Q: What chemical problem does this site pose?

A: The target, an AraC/XylS-type helix-turn-helix domain from Paenibacillus, presents aromatic and aliphatic side chains interspersed with polar and charged ones. A helical minibinder has to cover the greasy patches without leaving buried polar groups unpaired. All structures here are computed, and every gain or loss in binding is a prediction rather than a measurement.

Q: The target sequence is: MYDLLQRIWGHSGPNYDPWVTAELLFSFCLEIKKQLAADNERANAAVTGVDRYPHSVVYRATRFLQDHLQRNLTVTELAAHVGYSPKQLTRLFRESLGTTPLQYMQRIRLQTAASLLEQQPSMAIRQAAAHVGMEPVYFTRLFRRLFGVTPSDFANGKKG

The starting binder, our first reference, is: SNVYKDMGNLHRGLTKDLMKAYDKSQKEKDPKKGIKKLAESVKKLLDKQIKKLDKLEKKYSKDKEGKKFIKDYKKEKKPEYGPLKIILSPN

Co-folded model of the target and the binder:
Amino acid sequence: MYDLLQRIWGHSGPNYDPWVTAELLFSFCLEIKKQLAADNERANAAVTGVDRYPHSVVYRATRFLQDHLQRNLTVTELAAHVGYSPKQLTRLFRESLGTTPLQYMQRIRLQTAASLLEQQPSMAIRQAAAHVGMEPVYFTRLFRRLFGVTPSDFANGKKG
Amino acid sequence: SNVYKDMGNLHRGLTKDLMKAYDKSQKEKDPKKGIKKLAESVKKLLDKQIKKLDKLEKKYSKDKEGKKFIKDYKKEKKPEYGPLKIILSPN
């Protein structure tokens, strides 16, 4: 547990990444729940079907996304990786994270593109979109929705 | 202009408080009591974090782009904090 807090610290402040921080915080809360359950033998017996619990499946799905961001993953492929249907995975994401798998994937890709534009402000917007596996027009629309500014304005320092 | 920096500092503040809550829980002689205390502390810290986001939105009240960013962030991130509190509930 303490090593998770140290990793969260490394992604806060100047190196802030809201999606990595949220994932690590999710893992920290899951570990607390696991230790609460370990103090009860009856609760442990009830948890033998662990693969069906929302936090375990959702956590594995978010980890798979983090390792494969540049791929154009579909919700169907993500669900298949964790052994669930797209509908079941969507329900589990809403219960655990309050967002859909599609929206979660889009946010991770957009945040990655924002980091690229901060590091290389002269990068063409189509290059940033391609790096995260998105079409430029769709990328610009979703980027504006998430960040409140266009990718071009963001790269030019109009973040707030 | 500094909204990303303020967001990062907000999360750094949460992390400091989580480390303090963890350290307190480890001082409990009964590990069961320690982990229960930690779970309750983290739930309270998540509620406090939501309130800190509201204050940050007020700081940017005359900055339309910054205020919109924080509002959109809260809408998309608030569900993540909600499920985290549910995960920590013993009942």

Replacements always refer to the binder. What happens with L18A/E65D?

A: L18, in helix 1, rests on target L5, and E65, in helix 3, on target G160. The mutant ties with the reference in silico and is set aside. Alanine still reaches L5, while aspartate finds no steady partner, suggesting that the G160 contact matters little.

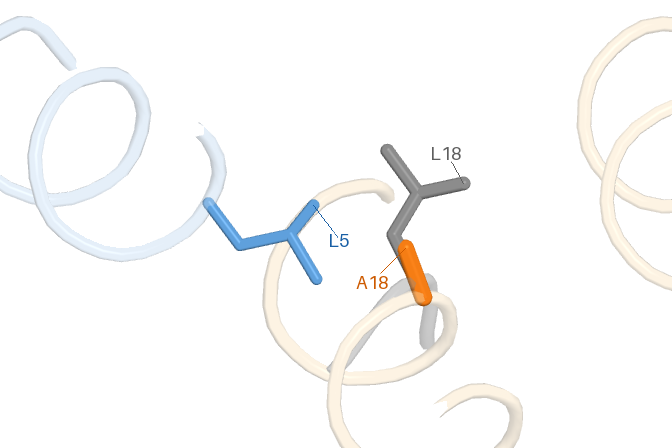
L18A near target L5, with the old binder laid onto the new pose; close-ups show old side chains gray, new ones orange and target residues blue. Dashes in these pictures mark polar contacts in a single prediction; some don't hold up in repeat predictions, and the text doesn't count them.

Q: What about P83I/S89M?

A: P83, in helix 3, lies against target S96 and L97, while loop residue S89 grazes target K33. This mutant outperforms in silico and becomes the reference. The pose shifts: I83 meets target T62, Q66 and I108, and M89 packs against target L146 and forms a backbone hydrogen bond with K33. Added nonpolar surface may help, as may removing a helical proline.

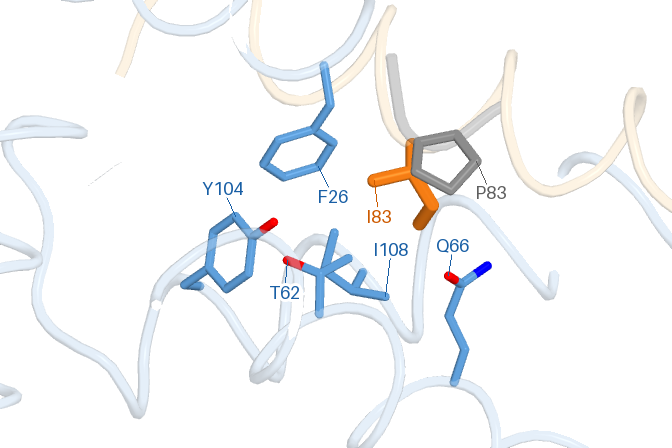
P83I among target F26, T62, Q66, Y104 and I108, with the old binder laid onto the new pose.

Q: How does H11F/G82S fare?

A: H11, in helix 1, touches target Y16 and T21; G82, in helix 3, only brushes target Q111. The pair outperforms by a wide margin in silico and is carried forward. F11 extends the contact to target I8 and S12, and binder R12 gains hydrogen bonds to target S12 and the W9 backbone. S82 has no steady partner, so a nonpolar ring suiting this partly greasy patch is the likelier explanation, though unproven.

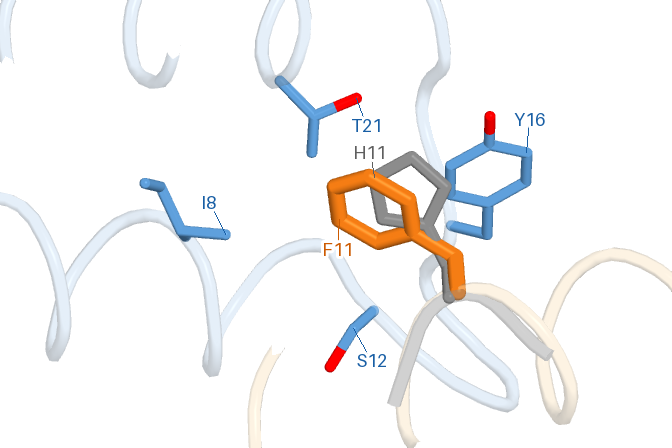
H11F beside target I8, S12, Y16 and T21.

Q: And R12V/T15Y/N91D?

A: Besides those hydrogen bonds, R12 packs against target W9, S12 and G13. Nearby T15 touches target I8 and W9. Terminal N91 hydrogen-bonds to target K33 and the backbone of L97 and G98. In silico, the mutant underperforms badly and is dropped. V12 retains only W9, Y15 gains no new partner, and D91 trades its hydrogen bonds for a K33 salt bridge. Losing polar anchors at both sites is a plausible cause.

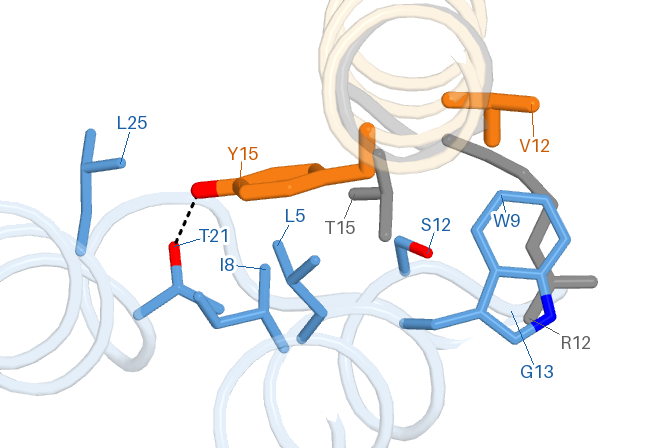
R12V and T15Y with target L5, I8, W9, S12, G13, T21 and L25.

Q: What does F11L/N91D do?

A: F11 spans target I8, S12, Y16 and T21, and N91 holds target K33 and the L97–G98 backbone. The mutant heavily underperforms the reference in silico. Leucine misses I8, and D91 only skims target K33 and R107. Aspartate lacks asparagine's side-chain hydrogen-bond donor, which may matter here, but either replacement could be responsible.

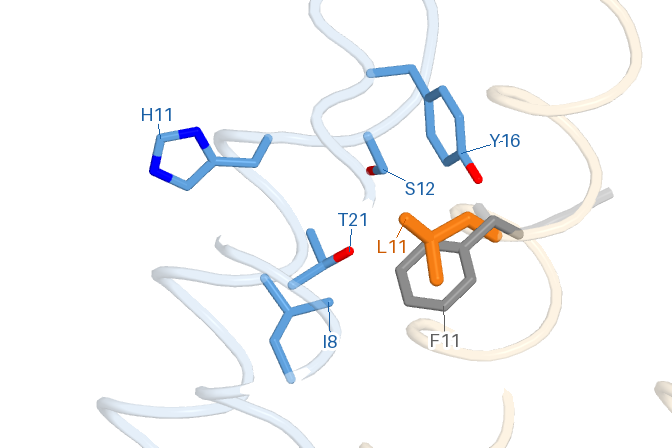
F11L beside target I8, H11, S12, Y16 and T21.

Q: What about L18A/K36E?

A: L18 sits on target L5, and K36, in helix 2, on target L36. This combination underperforms in silico, so the reference stands. A18 now scarcely reaches L5, while E36 keeps its contact. L18A was tolerated earlier, which casts suspicion on the charge reversal, although the pose has changed since then.

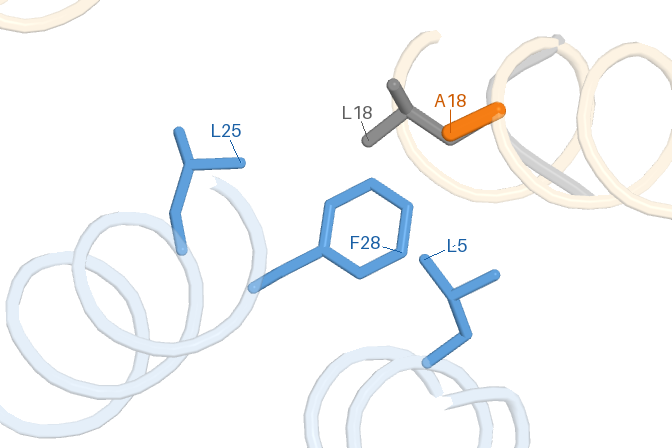
L18A near target L5, L25 and F28.

Q: How does Y73S/P79K compare?

A: Both are in helix 3: Y73 packs and hydrogen-bonds with target Y16, and P79 grazes target Q66. The mutant underperforms sharply in silico and is not kept. K79 gains a salt bridge to target D67, but S73 loses Y16, and binder F11 loses most of its partners. The ring at 73 may help support that neighboring patch.

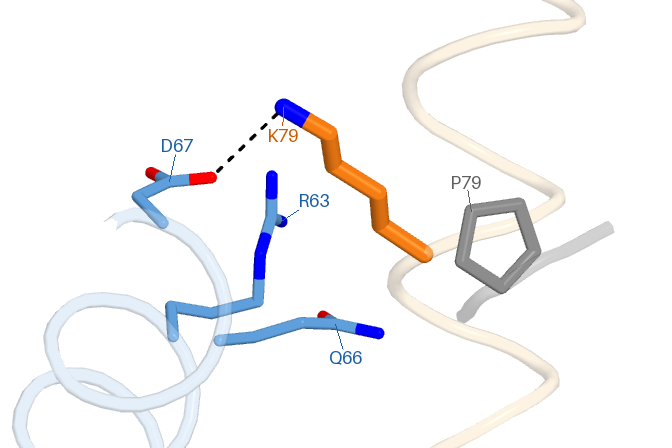
P79K near target R63, Q66 and D67.

Q: And K32W/K77W?

A: K32, in helix 2, touches target D39; K77, in helix 3, lightly brushes target Y16, P18 and A22. Again the mutant underperforms greatly in silico, leaving the reference unchanged. W32 contacts target L36 and D39, and W77 contacts A22, but binder Y73 loses its packing on Y16. The bulky rings may disturb the fit, and a positive charge beside D39 is gone.

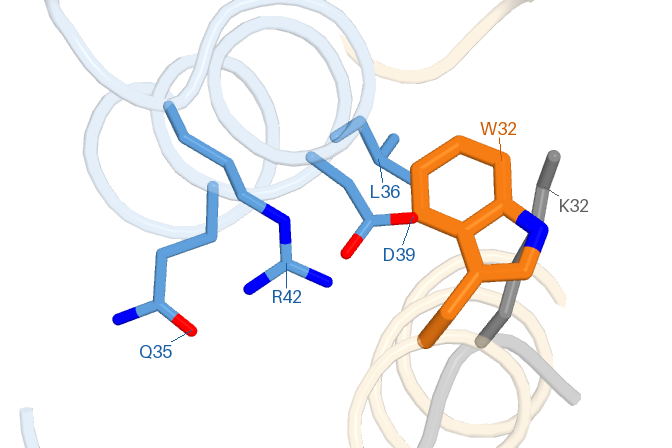
K32W near target Q35, L36, D39 and R42.

Q: What happens with F11H/N91D?

A: F11 covers the patch from target I8 to T21, and N91 bonds to target K33 and the L97–G98 backbone. The result underperforms by a large margin in silico and is discarded. H11 hydrogen-bonds to target S12 but misses I8, binder R12 loses hydrogen bonds, and D91 keeps only K33, as a salt bridge. N91D is common to several large losses, making it a suspect, though it never appears alone.

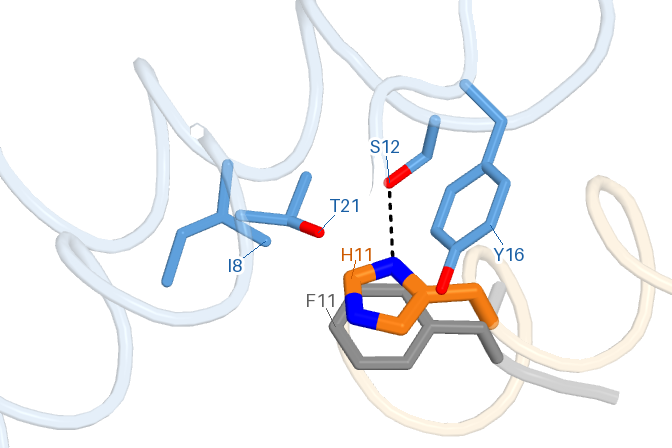
F11H beside target I8, S12, Y16 and T21.

Q: What about K78L/P79K/I86V?

A: All lie in helix 3. K78 has no steady target contact, P79 grazes target Q66, and I86 packs against target R107 and Q111. The mutant outperforms in silico and takes over as the reference. L78 reaches target Q119, K79 pairs with target D67, and V86 adds target Y104 and I108, although binder N91 gives up its backbone bonds to L97 and G98. The smaller valine may let the helix settle closer, but the credit cannot be divided. P79K's presence here points toward Y73S for the earlier loss.

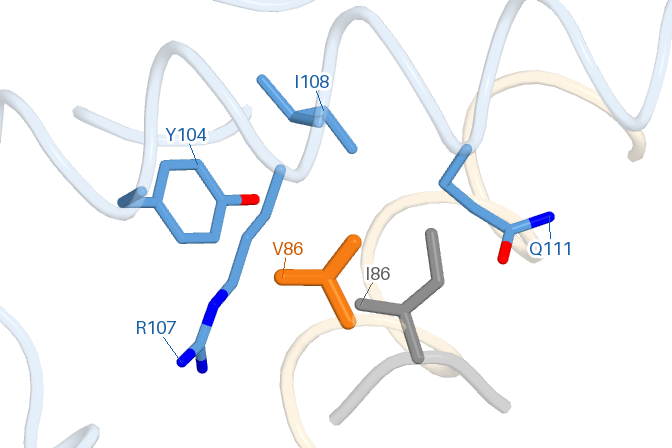
I86V among target Y104, R107, I108 and Q111.

Q: How does G8E/F11H fare?

A: G8, in helix 1, shares a backbone hydrogen bond with target G13, and F11 touches target I8, S12, Y16 and T21. In silico the mutant is roughly level with the reference, which stays. E8 packs against G13, H11 keeps only Y16, and binder R12 loses its hydrogen bonds. The contacts do not explain why this costs so little, but phenylalanine appears dispensable in this setting.

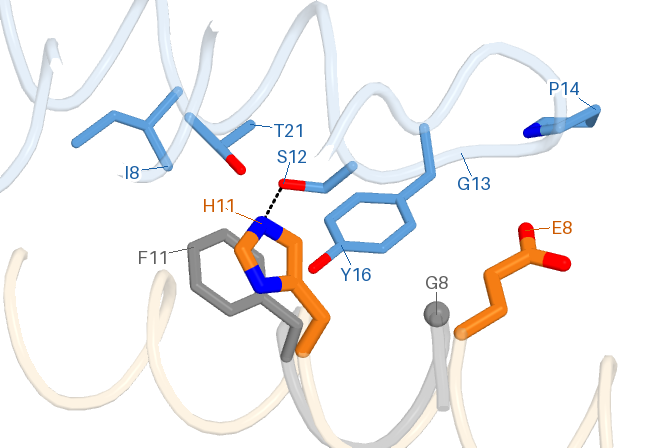
F11H and G8E with target I8, S12, G13, P14, Y16 and T21.

Q: And F11I/V42L/Y73F?

A: F11 occupies the same patch, V42 in helix 2 skims target F28, C29 and I32, and Y73 hydrogen-bonds to target Y16. Performance in silico is essentially unchanged, and nothing is adopted. I11 misses target I8, L42 packs against F28 and C29, and F73 still rests on Y16. The ring at 73 thus seems more important than its hydroxyl, though gains and losses could be cancelling.

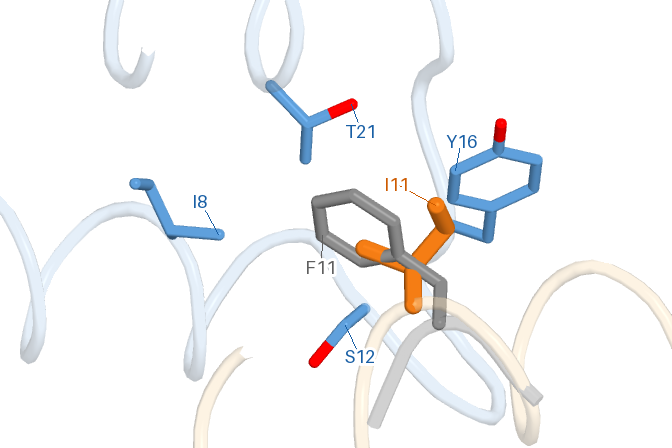
F11I beside target I8, S12, Y16 and T21.

Q: What does I87L/L88W do?

A: At the end of helix 3, I87 nestles among target F26, C29, L30, K33 and L97, while L88 touches target C29 and I32. This mutant underperforms severely in silico and is dropped. L87 loses its packing on K33 and L97, and W88 gains no partner for its bulk. The patch probably demands a particular shape as well as hydrophobicity.

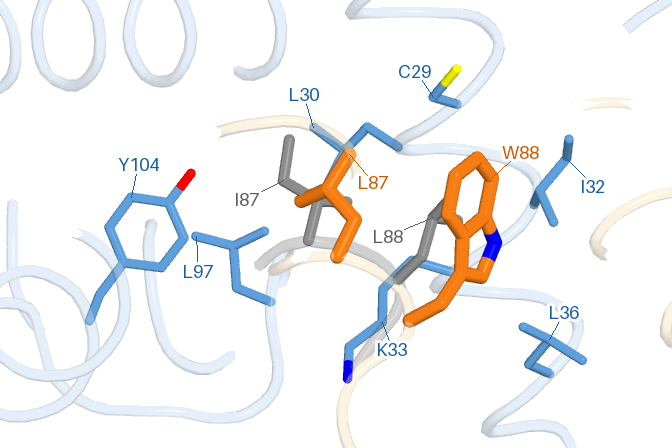
I87L and L88W with target C29, L30, I32, K33, L36, L97 and Y104.

Q: What about L18F/I50V?

A: L18 now only brushes target L5, L25 and F28, and I50, in helix 2, grazes target Q119. The two designs perform alike in silico, so the reference remains. F18 packs against L25, and V50 still just reaches Q119. Neither position seems to carry much of the interface.

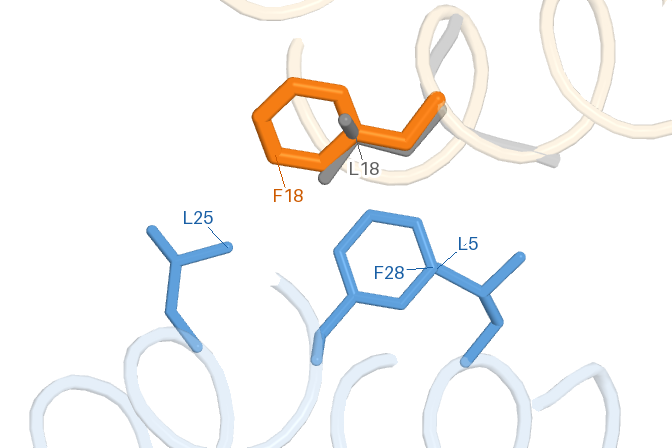
L18F near target L5, L25 and F28.

Q: How does Y4F/F11Y/L88F compare?

A: Y4, in helix 1, hydrogen-bonds to the backbone of target Y16. F11 covers target I8, S12, Y16 and T21, and L88 touches target C29 and I32. The mutant underperforms in silico and is not retained. F4 loses steady contact, Y11 and F88 keep their predecessors' partners, and binder K79 loses its salt bridge. The missing hydroxyl at 4 or crowding at 11 or 88 could be to blame.

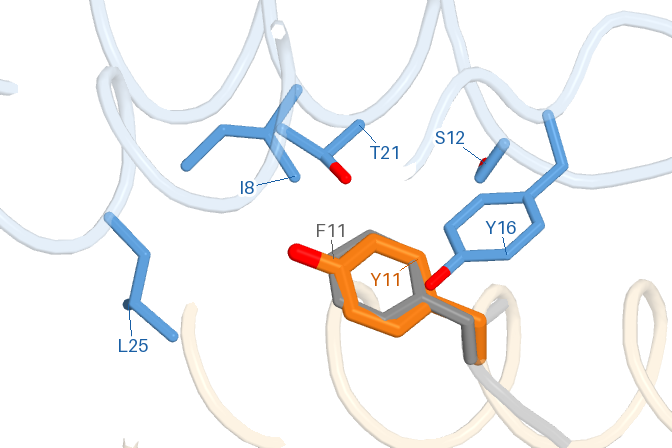
F11Y beside target I8, S12, Y16, T21 and L25.

Q: And E76T/I83Y?

A: In helix 3, E76 forms a salt bridge with target R63, and I83 packs against target F26, T62, R63 and Q66. The mutant matches the reference in silico without displacing it. T76 has no steady contact, Y83 keeps the same partners, and binder K79 loses its bridge to target D67. Position 83 apparently has room for a ring, and neither salt bridge looks essential.

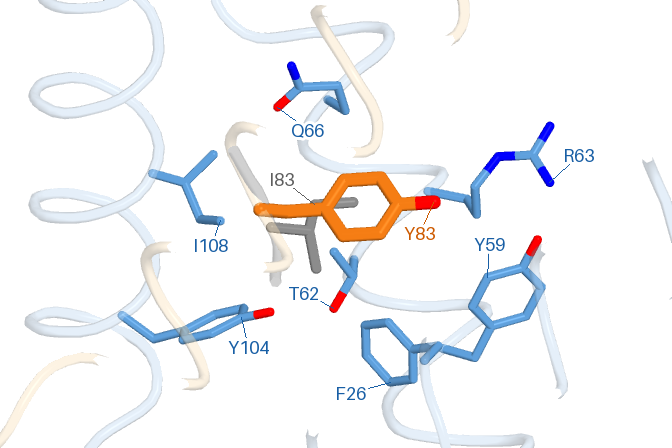
I83Y among target F26, Y59, T62, R63, Q66, Y104 and I108.

Q: Which design is best overall?

A: The one carrying H11F/K78L/P79K/G82S/P83I/I86V/S89M. It far outperforms the start in silico, with a confidently predicted interface. Its sequence is: SNVYKDMGNLFRGLTKDLMKAYDKSQKEKDPKKGIKKLAESVKKLLDKQIKKLDKLEKKYSKDKEGKKFIKDYKKEKLKEYSILKVILMPN

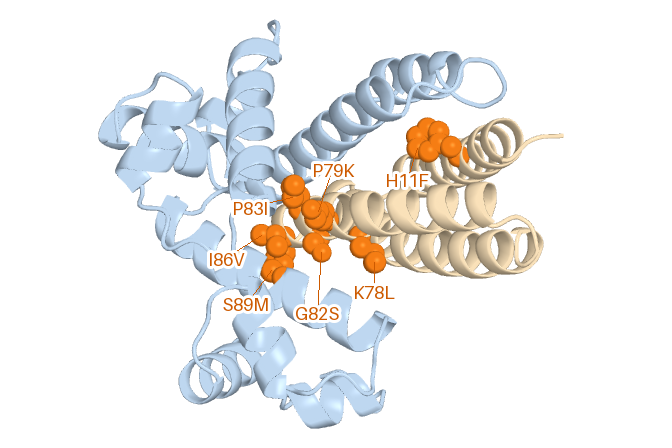
The final complex, with the target pale blue, the binder pale orange and side chains that differ from the start as orange spheres.

Q: What does this target want from a binder?

A: The predictions favor well-fitted nonpolar side chains in and just beyond helix 3: binder L84, I87 and L88 over the patch around target F26 and C29, isoleucine or tyrosine at 83, valine at 86 near target Y104 and I108, and methionine at 89 against target L146. Around target W9 and Y16, they favor a ring at binder position 73 and phenylalanine at 11, though histidine and isoleucine at 11 are tolerated in some combinations. Binder Y4, R12 and N91 supply hydrogen bonds, and K79 complements target D67.

They disfavor mutants with aromatic bulk at binder position 88, tryptophans at 32 and 77, serine at 73, acids at 36 or 91, or R12V/T15Y. Because replacements always come in groups, these preferences apply most firmly to the combinations.